Mutating a nanobody against a DUF72 domain-containing protein

The target is a DUF72 domain-containing protein from the TACK group: MLKIGACGWGLRGGKNAYFREFDVVELQSTFYRPVPSKTLEKYRQEAPPGFEYSVKAWQAITHPVSSPTWKKAGKMPELGDPLGLGHLRPTPENFRAWDLILDECRVLGSSFLVIQTPPSFGCNEKAKSGMIDFLSKVERSSLTLGWEPRGDWSRRPEEVGRICERLSLVHVVDPLRRLPALESEVVYFRLHGLGGDETNYKYRYTDSDLSRLASIISTFAESKKVYVMFNNISMGEDALRLKSIMKSLKS

The starting nanobody, numbered sequentially along its chain: QVQLQESGGGLVQPGGSLRLSCAASGFTGDWVVSSWVRQAPGEGREWVSSILDFLDASYYADSVKGRFTIARDNVKNTLYLLMDSLKSDDTAVYYCARQRRIDGGTAITYWGQGTQVTVSS

Computed backbone of the complex, before any changes:
Amino acid sequence: MLKIGACGWGLRGGKNAYFREFDVVELQSTFYRPVPSKTLEKYRQEAPPGFEYSVKAWQAITHPVSSPTWKKAGKMPELGDPLGLGHLRPTPENFRAWDLILDECRVLGSSFLVIQTPPSFGCNEKAKSGMIDFLSKVERSSLTLGWEPRGDWSRRPEEVGRICERLSLVHVVDPLRRLPALESEVVYFRLHGLGGDETNYKYRYTDSDLSRLASIISTFAESKKVYVMFNNISMGEDALRLKSIMKSLKS
Amino acid sequence: QVQLQESGGGLVQPGGSLRLSCAASGFTGDWVVSSWVRQAPGEGREWVSSILDFLDASYYADSVKGRFTIARDNVKNTLYLLMDSLKSDDTAVYYCARQRRIDGGTAITYWGQGTQVTVSS
């Protein structure tokens, strides 16, 4: 199974055009602040049968309140001590935030949650033990959890693999930068643009890039569930170009 | 060297009021989070109140909501806790904690030495 989509409604015609071309989207608004249940109910109702929503986990569990990403948050729910938020800390505040995330996913009917941690969540013993403690205690229902680490984790793929195996996480990667650190039945690729450190959202993928990506996807797609989610400014167009390439390879 | 110094604690009767102050020195930039935390003898630390500077919003623990007010004076670089309708359960050492951002979105939290509040008849 292969689903190609984007990290947003990335076509000029908006949601209606997107639904005509794609069968999966990753919501980004869920990262900044909780989305009202009525909005999520509408998203579920608008989607065609078989359309999948993936969710980017709310920054409350991943990003400390010192992160600049909080500038877009607006007012947030009362969760308790703001210093208990972020870094997958096993705090009452993060457990409460998780419950809100889980409720969003249930209303939306999502099967996949992307947990992206910031570079400040580095590969050290405190971070590892806290993450294991937190994620081993949360309820998952039927969600598949993906982890996309940033920062120095890229130099420690064996540690990423051990954590993902222990916690039953999908290692989410940009496949043009690195491959997953472990074997998994689900593969989740996010494309953040080339030419920058981890991201270059202005990047437009070339035909050569997309051919290389198609080759990588083909090594997984025969036996695994594969998601490919573009997250650059031209994400809708580049996703359509990749779909065309993948269709031609099947002929 | 960043230092936080609390003051304004003391002995007060139930129903009384106190104002705690936390003067900061050694850093004059923007704080990210400013908090009051308390600890009764033999107990763990209990979060009391915070200001999130980037949201200009105040948050309170349920145990103090409606009785305590957190405030700041950025010109004086001072954080306040106005405590009204004090109860014996409010007896604790009160600590000021303030967080500043450093490189890469990382932050550091500074703690004061604490000021004793005793509510007793």

All structures and outcomes here are computed predictions, and none has been measured.

The first mutant carries G104E, at a CDR3 glycine with no stable contact to the target. Against the starting sequence, the predicted outcome is a wash. The glutamate only grazes target P68, apparently too lightly to matter, and is not kept.

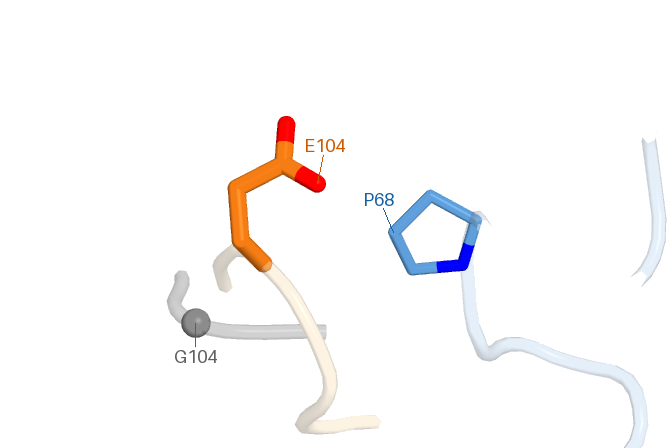
G104E beside target P68, with the old residue in gray, the new side chain in orange and the target in blue. Only one of the repeated predictions is pictured each time, with dashes for its possible hydrogen bonds; a bond that most other predictions lack is treated as absent in the text.

The next mutant combines G29P, D56N, A57S and Q99L. Of the old residues, only Q99 in CDR3 reaches the target, brushing its S66 and L83. Predicted affinity falls, so the parent sequence stays. L99 makes the same light contacts and the other three remain uninvolved, leaving the loss unexplained.

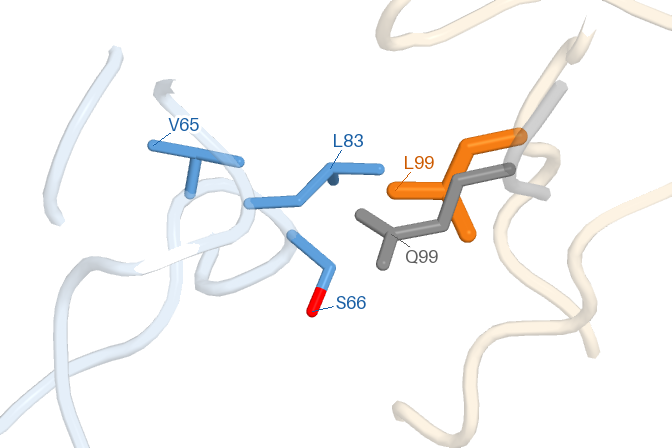
Q99L with target V65, S66 and L83.

V33A, Q99L, G104E and T106G come together. In CDR1, V33 rests against target L83; in CDR3, Q99 brushes target S66 and L83, T106 grazes target S120 and G104 is free. Were the binder to take these on, the modelled result would be better binding, and this becomes the parent sequence.

A33 only skims target V65 and L83, while L99 now settles against L83. Binder S35 gains a hydrogen bond to target D81, binder L55 picks up target K75 and M76, and binder Y59 leaves target E78. Perhaps the smaller alanine lets the two leucines meet, but no single mutation can be credited.

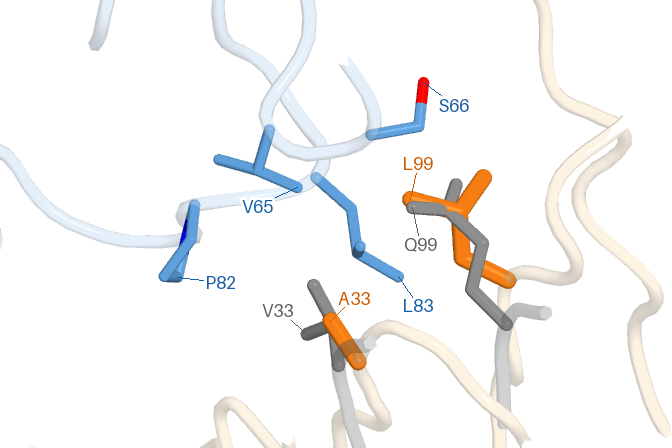
Q99L and V33A with target V65, S66, P82 and L83.

D56N removes a charge from a CDR2 residue with no lasting target contact. Engagement is predicted to remain steady, and the mutation is left behind. N56 finds no partner either, and a hydrogen bond from the backbone of binder G105 to target S66 disappears at no evident cost.

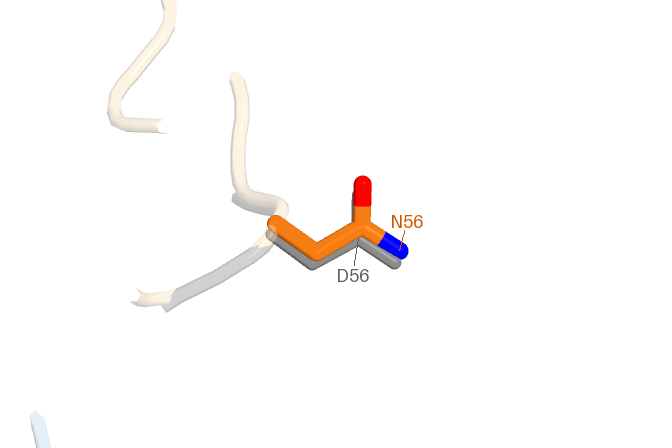
D56N, with no target residue near enough to draw.

V32F, L52F, L99D and R101K all alter contact residues. V32 lies against target S66, L52 against target M76 and P82, and L99 against target L83, while R101 hydrogen-bonds to the S66 backbone. Relative to the parent sequence, the computed outcome is a large loss. The mutant cannot be placed reliably on the target. A carboxylate beside L83 or crowding by the phenylalanines could be responsible.

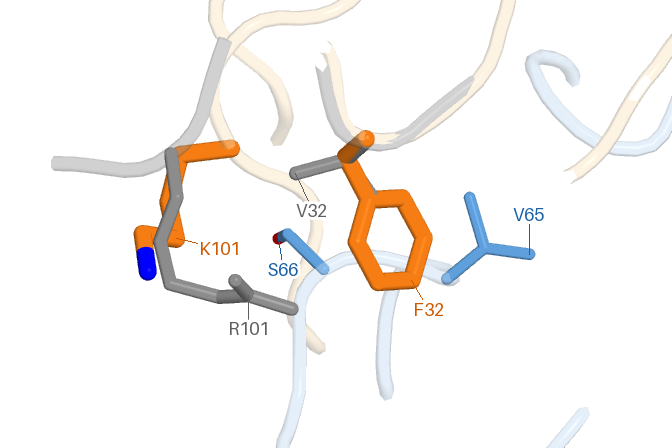
R101K and V32F, laid onto the earlier design's pose, with target V65 and S66.

Another mutant carries S50W, L52M, A97V and R101Q. S50 sits against target P82 and A97 grazes target L83, with L52 and R101 placed as before. Predicted affinity drops sharply, and no convincing binding mode emerges. Tryptophan may be too large for the serine's place, though its effect is not isolated.

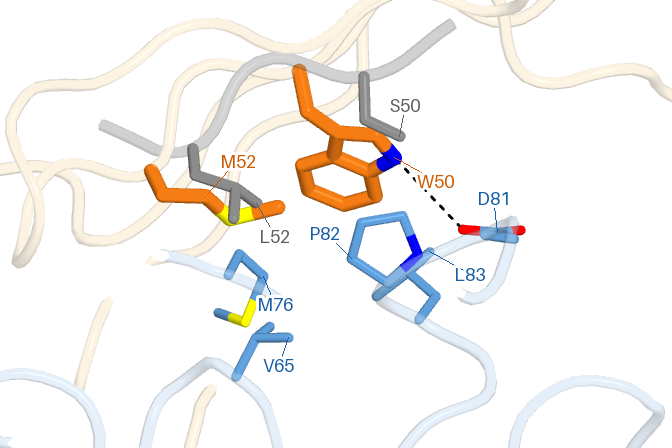
L52M and S50W with target V65, M76, D81, P82 and L83.

Next come A33V, S35Y, L55T and G106H. A33 and G106 make only glancing contacts, whereas S35 meets target D81 and L83, and L55 lies along target G74, K75 and M76. Adopting these would be expected to weaken binding greatly. The complex is too uncertain to read, but both the added bulk and the shortened side chain at 55 are plausible causes.

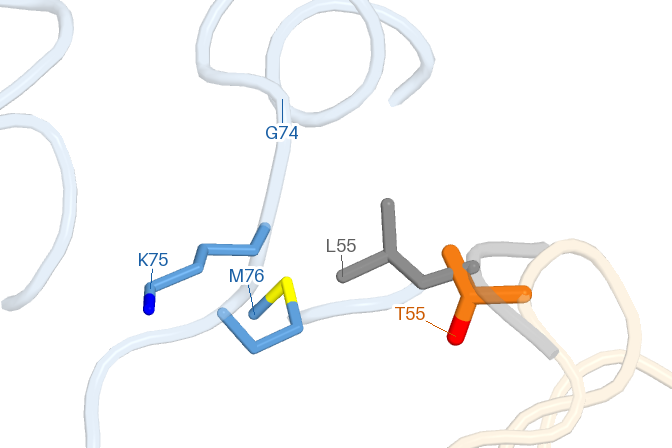
L55T with target G74, K75 and M76.

V32I, S50I, F54T and A107L are made together. F54 lies against target V65 and W70, S50 against target P82, and V32 against target S66, which A107 also brushes. Modelled engagement fades badly, leaving no dependable pose. Threonine would give up an aromatic ring on a hydrophobic patch and isoleucine might crowd P82, but these effects cannot be separated.

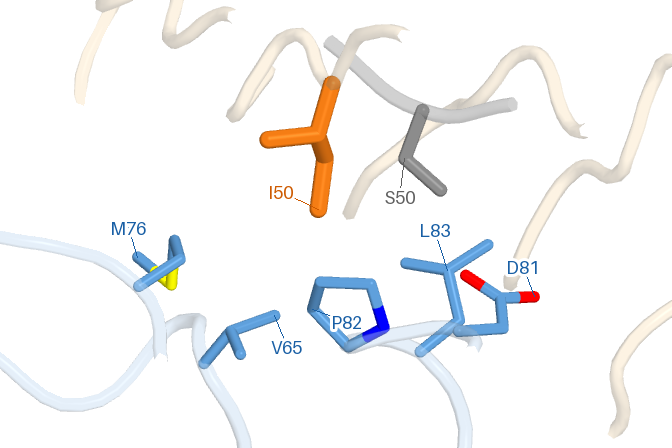
S50I with target V65, M76, D81, P82 and L83.

With A33Y, S35I, A97F and G106S, the first three mutations replace small residues around target L83, and the fourth a glycine that skims target S66 and S120. The predicted outcome against the parent sequence is a heavy loss. No clear arrangement is found, possibly because three larger side chains leave L83 no room and isoleucine cannot keep the serine's bond to target D81.

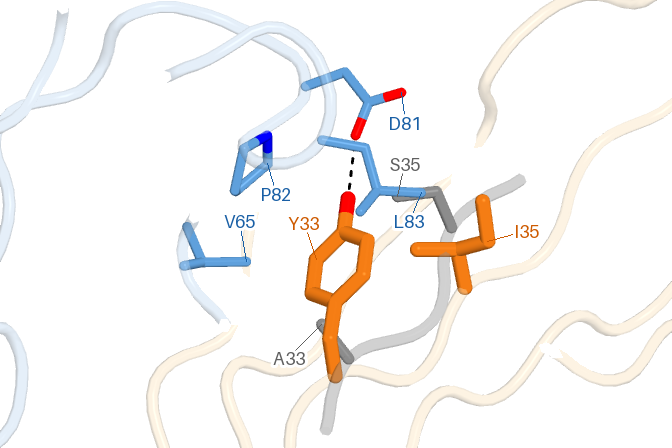
A33Y and S35I with target V65, D81, P82 and L83.

Y59W, A97I, R101L and A107Q follow. Y59 leans on target M76 and hydrogen-bonds to its backbone, R101 does likewise with target S66, and both alanines touch only lightly. Computed affinity falls steeply, and the binder's position becomes uncertain. Disturbing both bonds to the target backbone could account for it. None of these combinations has displaced the parent sequence.

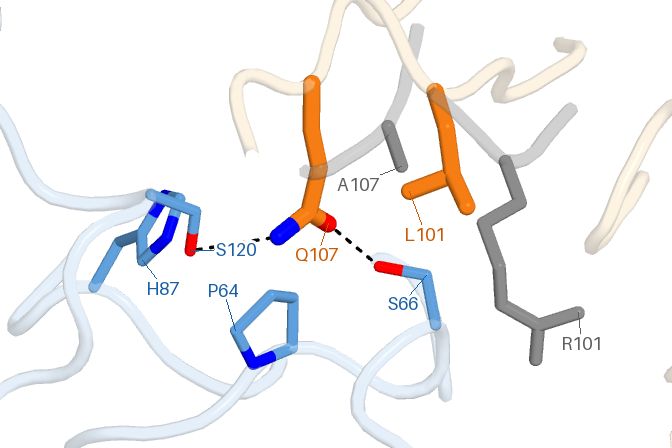
A107Q and R101L with target P64, S66, H87 and S120.

S35Y alone replaces the serine that bonds to target D81 and contacts target L83. Were the binder to take it on, a large loss of binding would be expected. The tyrosine still meets L83 but loses the hydrogen bond. Binder S50 now bonds to D81 and binder Y59 reaches target P82, without making up the difference. The site seems to need a small polar residue, and S35 stays.

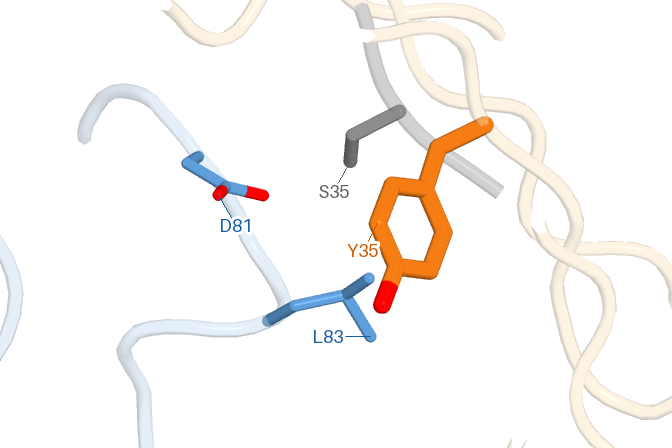
S35Y with target D81 and L83.

S50A removes the hydroxyl from the CDR2 serine lying against target P82. Engagement is predicted to weaken, so serine is retained. Alanine still contacts P82, and the contacts alone do not explain the loss, although a hydroxyl may suit nearby target D81 better.

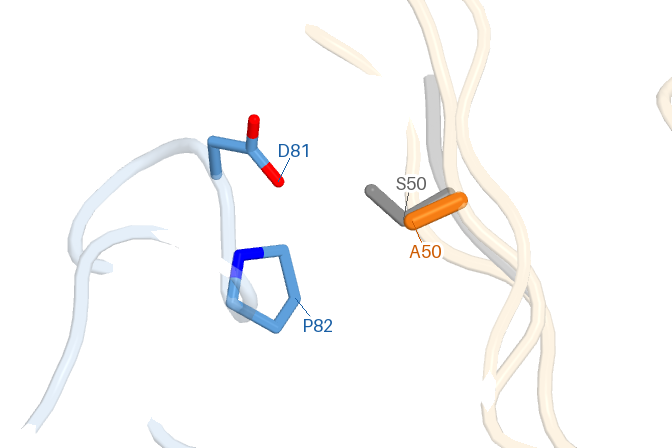
S50A with target D81 and P82.

G106T restores the original threonine where glycine grazes target S66 and S120. The computed outcome is about even with the parent sequence, which keeps its glycine. T106 makes no persistent contact, binder L99 gains contact with S66, and binder G105 loses its backbone bond to it. This suggests that T106G contributed little to the earlier gain.

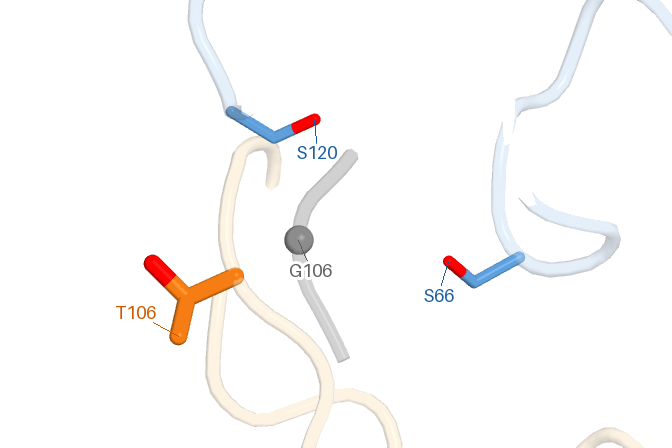
G106T with target S66 and S120.

L52V shortens the CDR2 leucine resting on target M76 and P82. Predicted affinity rises, and this mutant becomes the parent sequence. Valine keeps both contacts and adds target V65. Binder S50 gains a hydrogen bond to target D81, while the bond from binder G105 to target S66 goes. The more compact hydrophobic side chain probably lets the target loops seat closer.

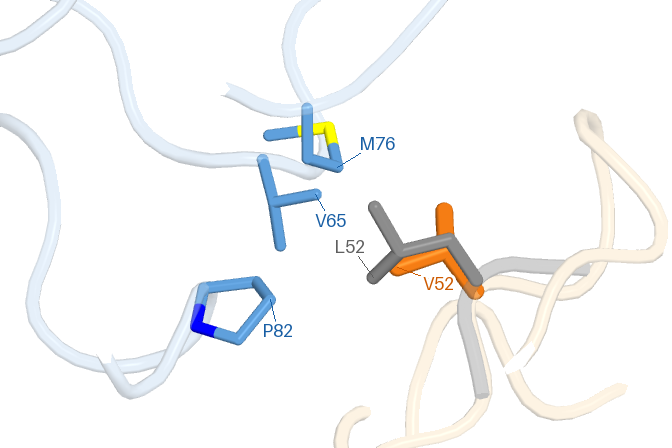
L52V with target V65, M76 and P82.

S50D changes the serine that now bonds to target D81 as well as touching target P82. Taking it on would bring a severe loss of modelled binding, and it is dropped. There is no trustworthy pose, but repulsion between the new carboxylate and D81 is a reasonable inference.

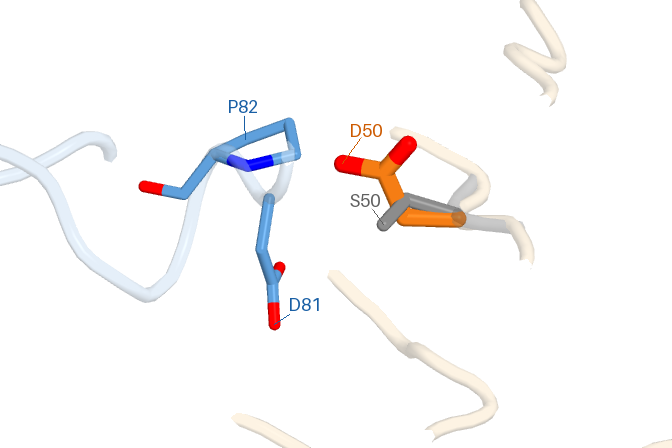
S50D, laid onto the earlier design's pose, with target D81 and P82.

A33R replaces the alanine that lightly touches target V65 and L83. Predicted engagement fades drastically, so alanine stays. The binder finds no well-defined placement, presumably because a long, charged side chain fits poorly beside these hydrophobic residues.

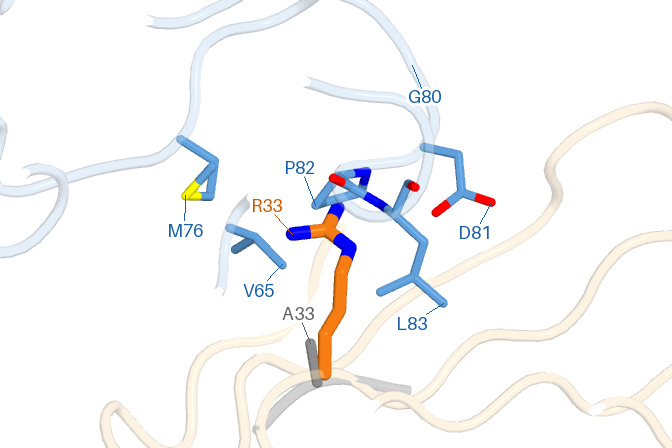
A33R, laid onto the earlier design's pose, with target V65, M76, G80, D81, P82 and L83.

A33R is then combined with Y59V, R101K and A107L. In the parent sequence, A33 skims target V65 and L83, Y59 and R101 bond to the target backbone at M76 and S66 respectively, and A107 brushes S66. The predicted outcome is a large loss, with no reliable complex. A33R alone could account for it, so little can be concluded about the others.

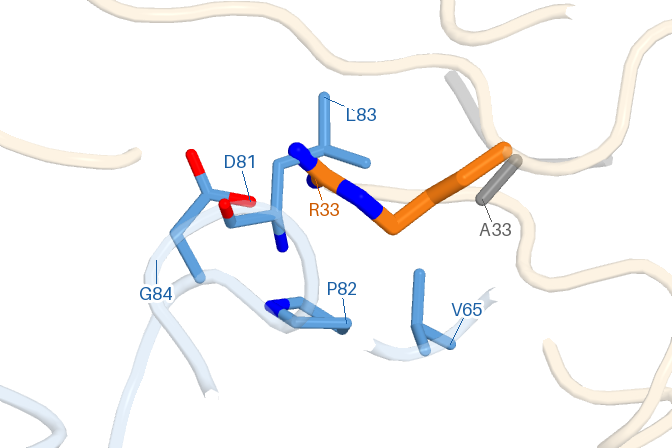
A33R, laid onto the earlier design's pose, with target V65, D81, P82, L83 and G84.

The best design carries V33A, L52V, Q99L, G104E and T106G. Its interface is confidently modelled, and it is predicted to bind far better than the starting nanobody: QVQLQESGGGLVQPGGSLRLSCAASGFTGDWVASSWVRQAPGEGREWVSSIVDFLDASYYADSVKGRFTIARDNVKNTLYLLMDSLKSDDTAVYYCARLRRIDEGGAITYWGQGTQVTVSS

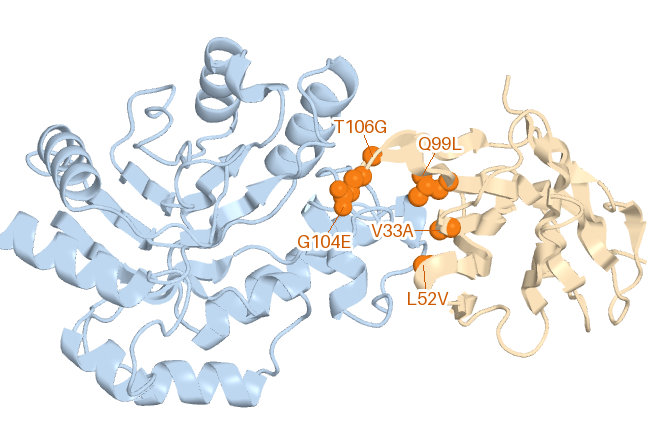
The final complex, with the target in pale blue, the binder in pale orange and side chains that differ from the start as orange spheres.

The predictions favor a binder that fits closely against the target's loops at V65 and S66, G74 to M76, and G80 to L83. Much of the contact is hydrophobic. On the binder, a compact V52 meets target V65, M76 and P82, aromatic F54 covers target V65, W70 and K71, and L55 follows target G74 to M76. Framework W47 lies over target G80 to P82, L99 meets target L83, and V32 meets target S66. Binder Y59 and R101 add hydrogen bonds to the target backbone at M76 and S66. Of these positions, only 52 is tested on its own.

The clearest predicted preference is for small binder residues facing target D81, P82 and L83: serines at 35 and 50 to hydrogen-bond with the aspartate, and alanine at 33. The changes to avoid there are arginine at 33, tyrosine at 35, and either a negative charge or loss of the hydroxyl at 50. The single mutations tried at binder positions 56, 104 and 106 make little predicted difference.